The target is large ribosomal subunit protein uL10m (mRpL10) from Drosophila melanogaster.

Target sequence: RGKINIQRPKAPHYERARVVAVTQPKYPELPKAKSCFKTRAERTQQQQENPYNEIIAREVRNWLDHSRLVAFFHLSSITADDIFRVRVQLHKQNLHLKSYGSKIIEQAVKNTRYEAIVPLFHSNHCIVFSPDPEKTAALLRIVRRVPQMVLLGGIVEETMLSRNQLVAYAQMPGLHAVQAQLVQTLSQAPGHLIQQLQAHQNSFVQVLDVHAKNQMNEETPKST

Starting antibody Fv, numbered sequentially along each chain: VH: EVQLVQSGAEVKKPGESLKISCKGSGYSFTSYWIGWVRQMPGKGLEWMGEIYPGDSDTDYSPSFQGQVTISADKSITTAYLQWSSLKASDTAMYYCARGYEIWTPYFDYWGQGTLVTVSS VL: DIVMTQTPLSSPVTLGQPASISCRSSQSLVYSDGNTYLSWLQQRPGQPPRLLIYEVSNRFSGVPDRFSGSGAGTDFTLKISRVEAEDVGVYYCMQATQFPYTFGGGTKVEIK

Computed backbone of the complex, before any changes:
């Protein structure tokens, strides 16, 4: 692991990462025509290494690395005017709506902990990025009015959350990183441990959960 | 305990302005929608619009767009419904109601209502 | 706008007998997430409305279990298994699936 450097506050990582990505030398265009006849293996490998796709994939990776909130949506039929209005509303809340090809997303998350998100992009989709996980509530309020954007799940403080977990997270005030990990951990525990932990470990979540249950009264597992 | 307390009954003449209030207590005021519902004499309920006081995000029913203004002052946990120029047809009972959650705005707690009478 | 139609307009009922109130929407109330955002409200005489049922069939906190909701798509029902004197009032269905939110016209429950 690296060292901790606290001598001087750096420029925001997001801004610095963006400047570095823009100023990096582009991959040179592959020398074309000089090799008219390529072996079968070379052709296959060269098709897999499109340099423009890698530049865009690097942009996606930068968004993923520097966003504390990422949300994934299936996007059904929507007009360009309507999606533009949604993008403007989201932007006012520091929420950045982006769309990328599924192949680009595959390249961006390859060999990372986020590889599990790839199946979400088999259909028409969009992604919302934000450096501010406290904007999850604003995100949900905005997209609730847009039935064409179907929430699939998200990433909060590097923790992957399902759709229901993300909604539950948005209703919890407090320590965002701890809350996201707690929601994920409870969902992943074995069935017997989940029942015992939920009976015992809901004390502080129970204050928030009682508040939510008075309003929702659903999808809260009672042990059977 | 969650409470929504509305301002008292109003008797007004057409053309006058009016601002009625809904004070919320017993919960985090900035974390819930506040909606306004009209009930004309002897009639059913009509959703007028709503506000999220945390960021003043405001939505209006198309039937009421431009006819009323919904606002909130989160420092005193109060939402407002306001007319710049009242009409006799604005005579009704007006309720405020709290939206249950961010995703699905069920109205779980209601104010006692404010009767507005507009007569010439 | 989704039109909500309630029947009957009035339901006179003998104490202790069941009551059934119907609500029909002009469009499916199933939202794109698969959930159905229909609720039932009770307005007793001279009182503000109160929430009884949310998301078709879930009783709100403090609502007696004699109230139950059912239905799917466009057709929904509120049932009171044994009507009590305190159940007199007007009952409204409300949809929150599509903006703007709309109410049914109301069903008056009264004792014969």
């Amino acid at each position: 692991r690296g060292k901790i450097n606290i001598q001087r506050p750096k420029a925001p990582h997001y801004e610095r990462a963006r400047v570095v990505a823009v100023t990096q030398p582009k991959y040179p265009e592959l020398p074309k025509a000089k090799s008219c006849f390529k072996t079968r293996a070379e052709r296959t490998q060269q098709q897999q290494e499109n340099p423009y796709n890698e530049i865009i994939a690097r942009e996606v990776r930068n968004w993923l690395d520097h966003s504390r909130l990422v949300a994934f949506f299936h996007l059904s039929s929507i007009t360009a005017d309507d999606i533009f209005r949604v993008r403007v509303q989201l932007h006012k809340q520091n929420l950045h709506l982006k769309s990328y090809g599924s192949k680009i997303i595959e390249q961006a998350v390859k060999n990372t902990r986020y590889e599990a998100i790839v199946p979400l992009f088999h259909s028409n989709h969009c992604i919302v990025f934000s450096p501010d996980p406290e904007k999850t509530a604003a995100l949900l309020r905005i997209v609730r009015r847009v039935p064409q954007m179907v929430l699939l799940g998200g990433i909060v403080e590097e923790t992957m959350l399902s759709r229901n977990q993300l909604v539950a997270y948005a209703q919890m005030p407090g320590l965002h990183a701890v809350q996201a990990q707690l929601v994920q951990t409870l969902s992943q525990a074995p069935g017997h441990l989940i029942q015992q932990l939920q009976a015992h470990q809901n004390s502080f979540v129970q204050v928030l959960d009682v508040h939510a249950k008075n309003q929702m009264n659903e999808e809260t597992p009672k042990s059977t | 305990e969650v409470q929504l307390v509305q301002s008292g009954a109003e008797v007004k003449k057409p053309g006058e302005s009016l601002k009625i209030s809904c004070k919320g207590s017993g919960y985090s005021f900035t974390s819930y929608w506040i909606g306004w519902v009209r009930q004309m004499p002897g009639k059913g309920l009509e959703w007028m619009g709503e506000i999220y006081p945390g960021d003043s995000d405001t939505d209006y029913s198309p039937s009421f767009q431009g006819q009323v203004t919904i606002s909130a002052d989160k420092s005193i946990t109060t939402a407002y419904l306001q007319w710049s120029s009242l009409k006799a047809s604005d005579t009704a009972m007006y309720y405020c109601a709290r939206g249950y959650e961010i995703w699905t705005p069920y109205f779980d707690y209601w104010g006692q209502g404010t009767l507005v009478t507009v007569s010439s | 706008d989704i039109v909500m139609t309630q029947t009957p307009l009035s339901s006179p009922v003998t104490l202790g007998q069941p009551a059934s109130i119907s609500c029909r929407s002009s469009q499916s109330l199933v939202y794109s997430d698969g959930n159905t955002y229909l609720s039932w409200l009770q307005q007793r005489p001279g009182q503000p409305p109160r929430l009884l049922i949310y998301e078709v069939s879930n009783r709100f906190s403090g609502v007696p279990d004699r109230f139950s909701g059912s239905g799917a798509g466009t057709d929904f029902t509120l049932k009171i298994s044994r009507v009590e004197a305190e159940d007199v009032g007007v009952y409204y269905c409300m949809q929150a699936t599509q903006f703007p939110y709309t109410f049914g016209g109301g069903t008056k429950v009264e004792i014969k």

Every structure and every effect on binding here is a computed prediction, not a measurement.

## Design 1: CDR-H3 and its neighbours

Does heavy Y32N/Y100F/E101V with light T97Y hurt binding?

Yes, it badly hurts predicted binding, and the starting antibody remains the current lead. Originally, heavy Y100 hydrogen-bonds to the backbone of target Q215 and M216, and heavy E101 rests against M216. Heavy Y32 and light T97 only graze the target. The variant cannot be placed reliably, so its contacts offer no explanation, and no single substitution can be blamed.

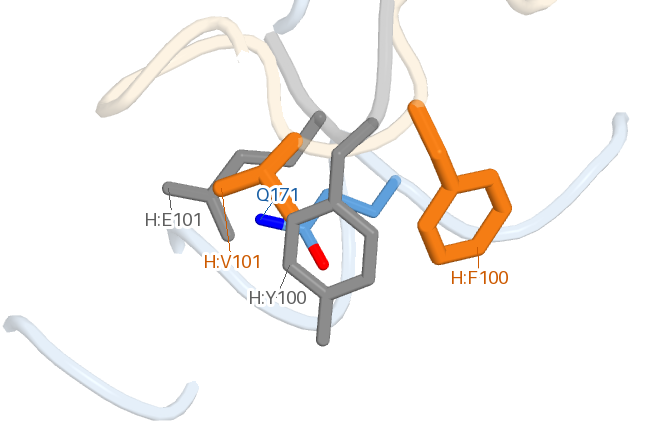
Heavy Y100F/E101V near target Q171, with the old binder overlaid on the new pose, old side chains gray, new ones orange and target residues blue. Each close-up shows one of several predicted models, with close polar atoms joined by dashes; the text follows the consensus of the predictions, so the two can differ.

## Design 2: Exchanging acids

What happens when the antibody carries heavy D59E/E101D/P105G and light A96L?

Predicted binding improves, making this the current lead. The longer acid at heavy 59 keeps its salt bridge to target R145. In a shifted pose, the shorter acid at heavy 101 leaves target M216 and brushes V167 and Q171. Heavy G105 gives up proline's faint contact with target R144, while light 96 keeps its backbone hydrogen bond to that arginine. Glycine may let CDR-H3 settle differently, but the substitutions' effects are not separated here.

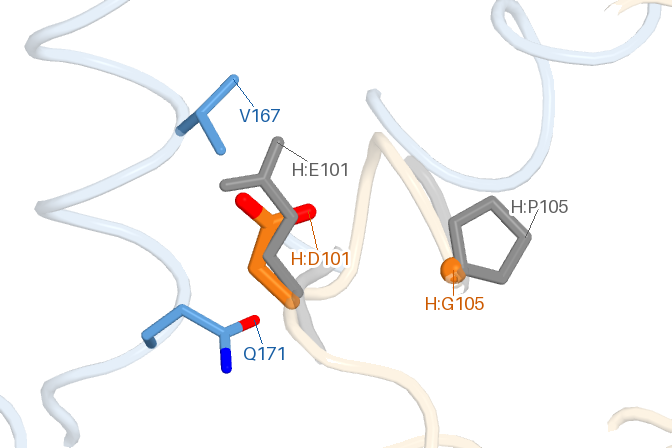
Heavy E101D/P105G near target V167 and Q171, with the old binder overlaid on the new pose.

## Design 3: Heavy 31 and light 96

Does heavy S31R with light L96A give the target a stronger partner than the current lead?

No, the prediction is for a roughly equivalent one, and neither substitution is kept. Heavy R31 retains serine's backbone hydrogen bond to target Q171, adds a salt bridge to E134 and lies against M172 and P173. Light 96 bonds as before. However, the pose moves, separating heavy I102 from target R141 and breaking the bridge between light D33 and target R163. Gains and losses may cancel.

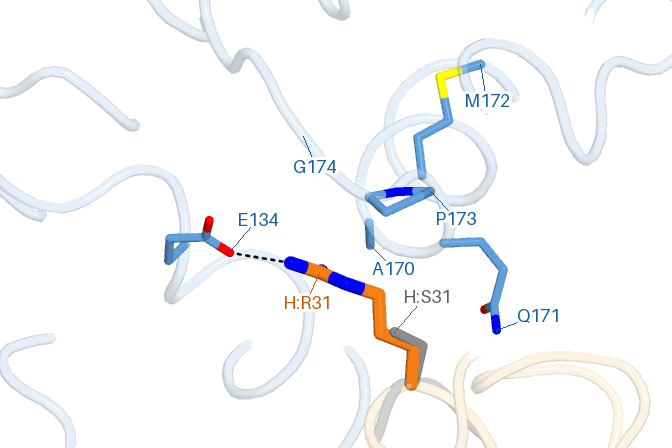
Heavy S31R near target E134, Q171, M172 and P173, with the old binder superimposed.

## Design 4: Larger side chains at heavy 31 and 52

Is binding better after heavy S31R/Y52W, or not?

It is predicted to be far worse, so the current lead stands. Heavy W52 touches target A137 as well as tyrosine's partner, R141. Heavy R31 bonds to the backbone of target A170, but the Q171 bond disappears and no E134 bridge forms. Heavy I102 also loses target A137 and L140, and heavy E50 loses its bridge to target R145, although heavy D57 gains one. Together, the bulkier residues may pull CDR-H3 off its hydrophobic patch.

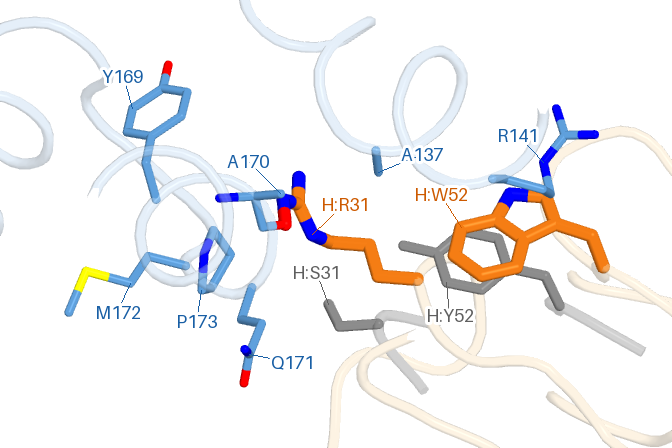
Heavy S31R/Y52W near target A137, R141, A170 and Q171.

## Design 5: An acid at heavy 52

Is heavy Y52D harmful or helpful?

Very harmful, according to the prediction, and it is discarded. Heavy Y52 lies against target R141, so an acid might seem a natural replacement, yet the variant has no dependable pose. A plausible inference is that this position needs a broad ring against the arginine, which a short carboxylate cannot supply.

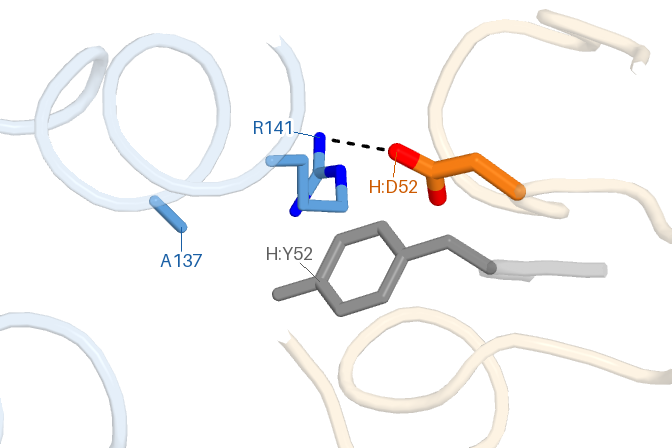
Heavy Y52D near target A137 and R141.

## Design 6: Heavy 31 alone

Up, down or flat: how does heavy S31R affect binding?

Flat, as computed, leaving the current lead in place. The arginine bridges to target E134, bonds to the backbone of A170 and contacts Q171 and M172. Meanwhile, the shifted pose costs heavy E59 its bridge to target R145 and heavy I102 its contact with target R141. A new salt bridge need not bring a net gain.

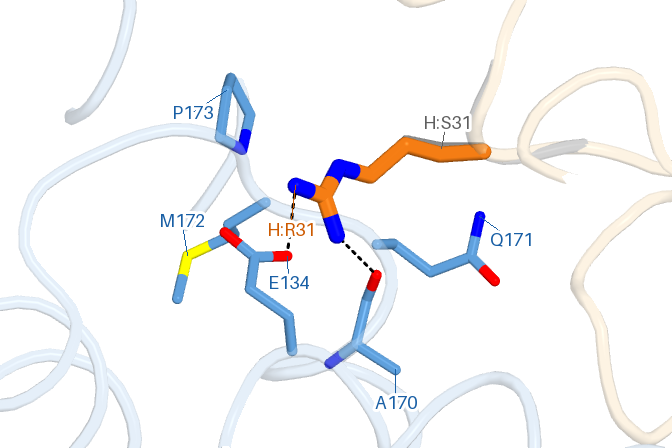
Heavy S31R near target E134 and A170 through P173, with the old binder superimposed.

## Design 7: A new charge on each chain

Does heavy S31R with light F60D hurt binding?

No, modelled binding is essentially unchanged, and the pair is not carried forward. Heavy R31 again reaches target E134. Light D60 forms a salt bridge with target K222, where phenylalanine had no consistent partner. Possibly offsetting this, heavy E50 loses its bridge to target R145, and light Y37 parts from target R144.

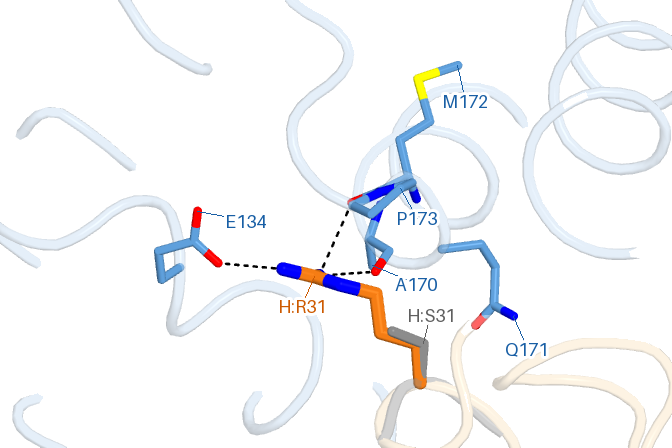
Heavy S31R beside target E134, A170, M172 and P173, with the old binder overlaid.

## Design 8: Light 96 alone

What happens to binding when the antibody carries light L96A?

Predicted binding improves slightly, and this becomes the current lead. Either residue bonds to target R144 through its own backbone, so leucine's bulk appears unnecessary. The pose shifts and heavy I102 loses target R141, so the contacts do not explain the gain. The reversion does suggest that design 2 owes its advantage to the heavy substitutions.

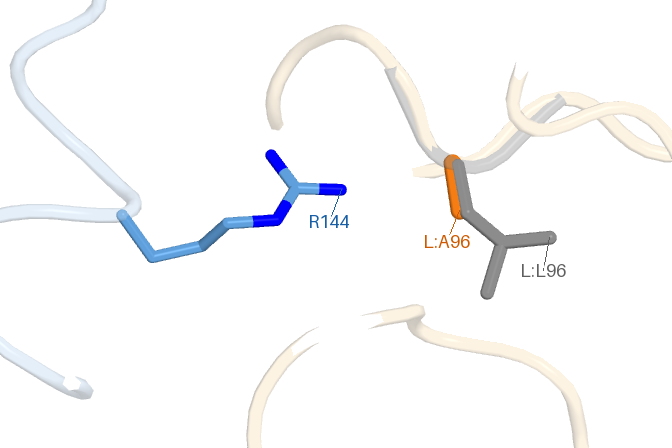
Light L96A near target R144, with the old binder overlaid on the new pose.

## Design 9: Heavy 50 and CDR-L1

Does heavy E50Q with light S32Y/D33E give the target a stronger partner?

No, a weaker one is predicted, and the current lead stays. Neutral heavy Q50 loses the salt bridge to target R145. Light Y32 contacts target V150 but gives up serine's packing and hydrogen bond at P147. Light E33 preserves the bridge to target R163 and also touches V150. A small hydrogen-bond donor may suit this target loop better than a ring, although light S32Y is not tested alone.

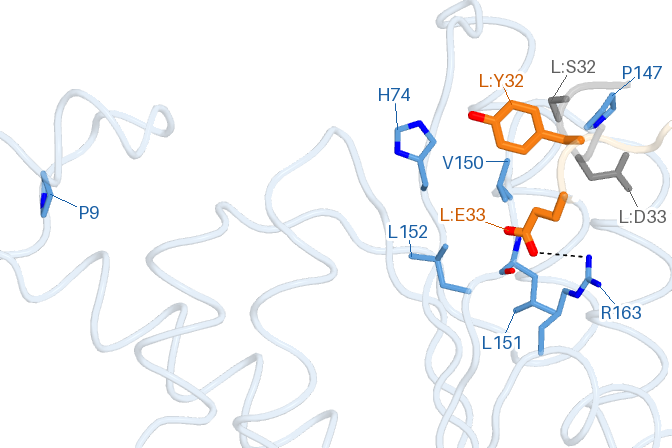
Light S32Y/D33E near target P147, V150 and R163.

## Design 10: Heavy 31, 50 and 52

Is binding better after heavy S31R/E50I/Y52W, or not?

Slightly better in the prediction, so all three enter the current lead. Heavy R31 bridges to target E134 and bonds to A170 and Q171, while heavy W52 lies against target R141. Heavy I50 cannot keep glutamate's bridge to target R145, but heavy D57 forms one, and heavy I102 gains contact with target R141 and V167.

Heavy S31R/Y52W fares badly in design 4, which has heavy E50 and light L96. The pair's effect therefore seems to depend on one or both of those positions.

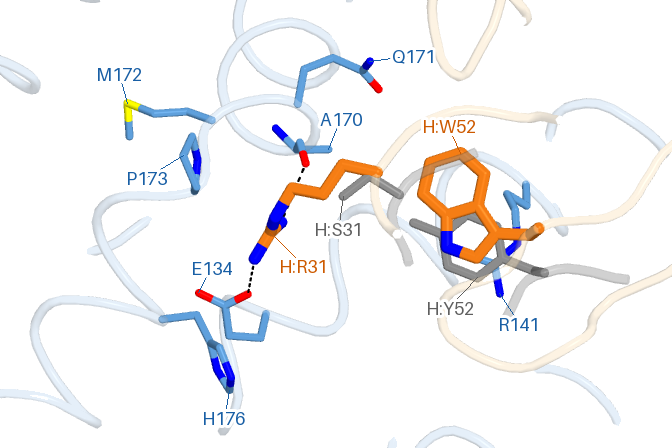
Heavy S31R/Y52W near target E134, R141, A170 and Q171.

## Design 11: Isoleucine at heavy 31

Is heavy R31I harmful or helpful?

Neither, by the prediction, so arginine stays. Isoleucine loses the bridge to target E134 and the bond to A170, but keeps its backbone bond to Q171 and nestles against Q171, M172 and P173. Nonpolar packing may compensate, or the bridge may contribute little, as design 6 also suggests.

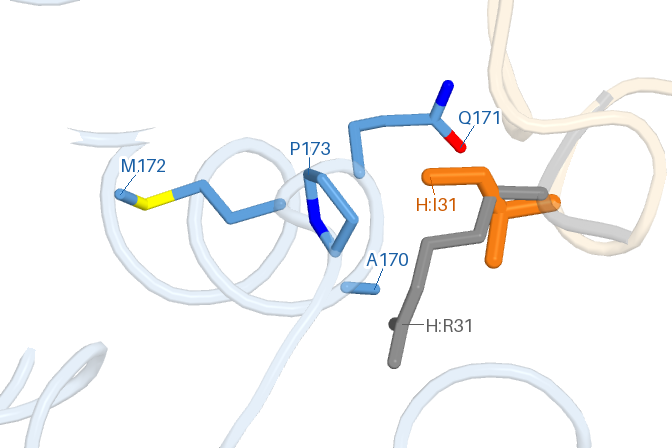
Heavy R31I near target A170 through P173, with the old binder superimposed.

## Design 12: Heavy 109 and CDR-L2

Up, down or flat: where does heavy Y109S with light R59L/F60D take binding?

Predicted binding is flat, and the current lead is unchanged. None of these positions touches the target consistently before or after, which probably explains why such different chemistry is tolerated despite a shift in pose. The bridge from light D60 to target K222 in design 7 does not recur.

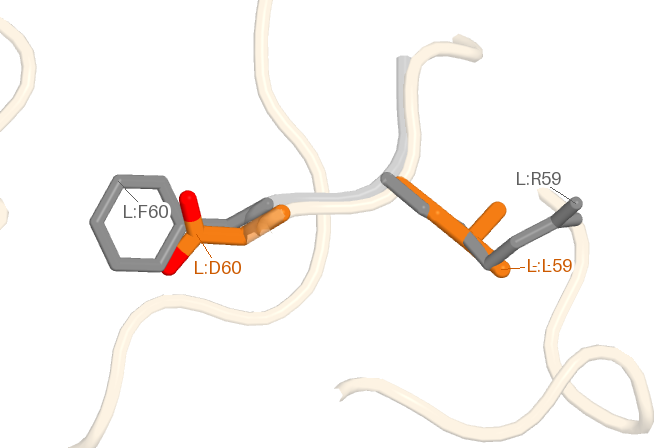
Light R59L/F60D with the old binder overlaid and no target residue near enough to draw.

## Design 13: Heavy 31, 102 and 103

Does heavy R31M/I102Y/W103Q hurt binding?

Yes, computed binding falls sharply, and the substitutions are dropped. Heavy W103 lies among target L140, V143, R144, R163 and V167, and its backbone bonds to R144. Glutamine merely skims R163. Heavy Y102 keeps much of isoleucine's packing but loses target A137 and the hydrogen bond to Q171, while heavy M31 loses arginine's polar contacts. Since heavy 31 tolerates isoleucine, removing the tryptophan's large nonpolar surface is the likeliest cause, though this is not isolated.

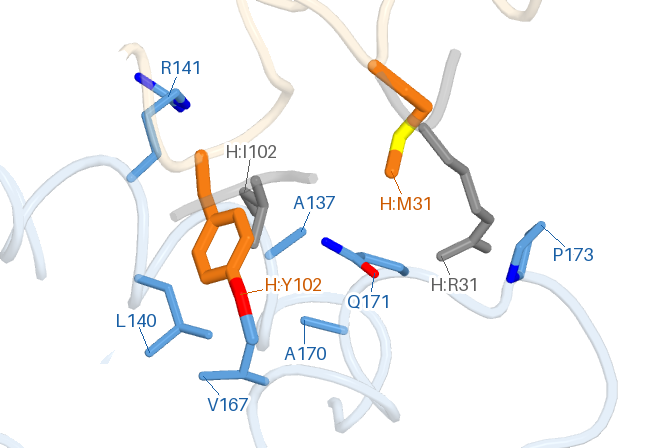
Heavy R31M/I102Y near target A137, L140, R141, V167 and Q171.

## Design 14: Replacing aromatic residues

What happens to binding with heavy Y100T/Y109P and light F60D?

It is expected to stay level, so the current lead is retained. Heavy Y100 only brushes target Q171 in the current lead, and threonine finds no lasting contact. Heavy 109 and light 60 have no stable target partner either way. Unlike heavy W103, these rings appear to contribute little in this pose.

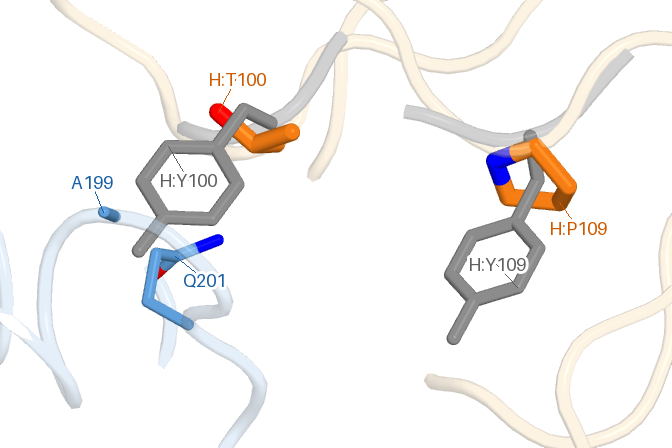
Heavy Y100T/Y109P near target A199 and Q201, with the old binder superimposed.

## What the predictions favor

The best overall is design 10, predicted to bind far better than the start. It carries heavy S31R/E50I/Y52W/D59E/E101D/P105G with the original light chain.

Final sequence: VH: EVQLVQSGAEVKKPGESLKISCKGSGYSFTRYWIGWVRQMPGKGLEWMGIIWPGDSDTEYSPSFQGQVTISADKSITTAYLQWSSLKASDTAMYYCARGYDIWTGYFDYWGQGTLVTVSS VL: DIVMTQTPLSSPVTLGQPASISCRSSQSLVYSDGNTYLSWLQQRPGQPPRLLIYEVSNRFSGVPDRFSGSGAGTDFTLKISRVEAEDVGVYYCMQATQFPYTFGGGTKVEIK

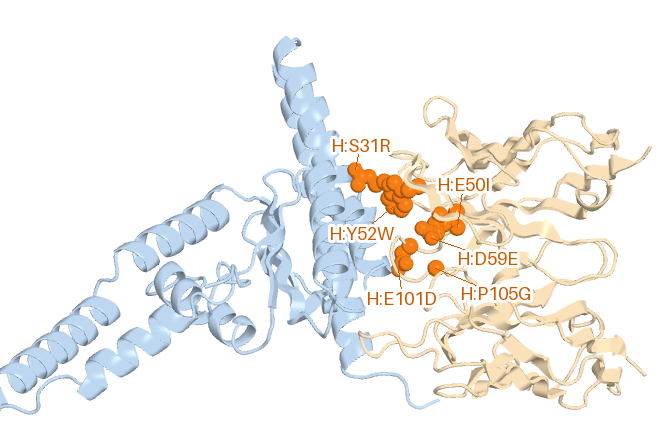
The whole final complex, with the target pale blue, the binder pale orange and side chains that differ from the start as orange spheres.

The predictions favor a hydrophobic CDR-H3 tip, with heavy I102 and W103 covering the helical surface around target L140, V143 and V167. Around it, they favor rings and acids facing the target's arginines. Heavy W33 and W52 lie against target R141, heavy D55, D57 and E59 supply salt bridges to target R141 and R145, and light D33 pairs with target R163. Light Y31 and Y37 contact target R144, which also bonds to the backbone of light 96 and 97.

Small residues appear to suit light 96, where alanine slightly outdoes leucine, and perhaps light 32, where serine bonds to target P147. Heavy E59, D101 and G105 are favored as a group. Heavy 31 accepts serine, arginine or isoleucine, and the substitutions tried at heavy 109 and light 59 and 60 bring no net gain.

The predictions argue against aspartate at heavy 52, against replacing the heavy I102 and W103 pair with more polar residues, and against enlarging heavy 31 and 52 together while heavy E50 and light L96 remain.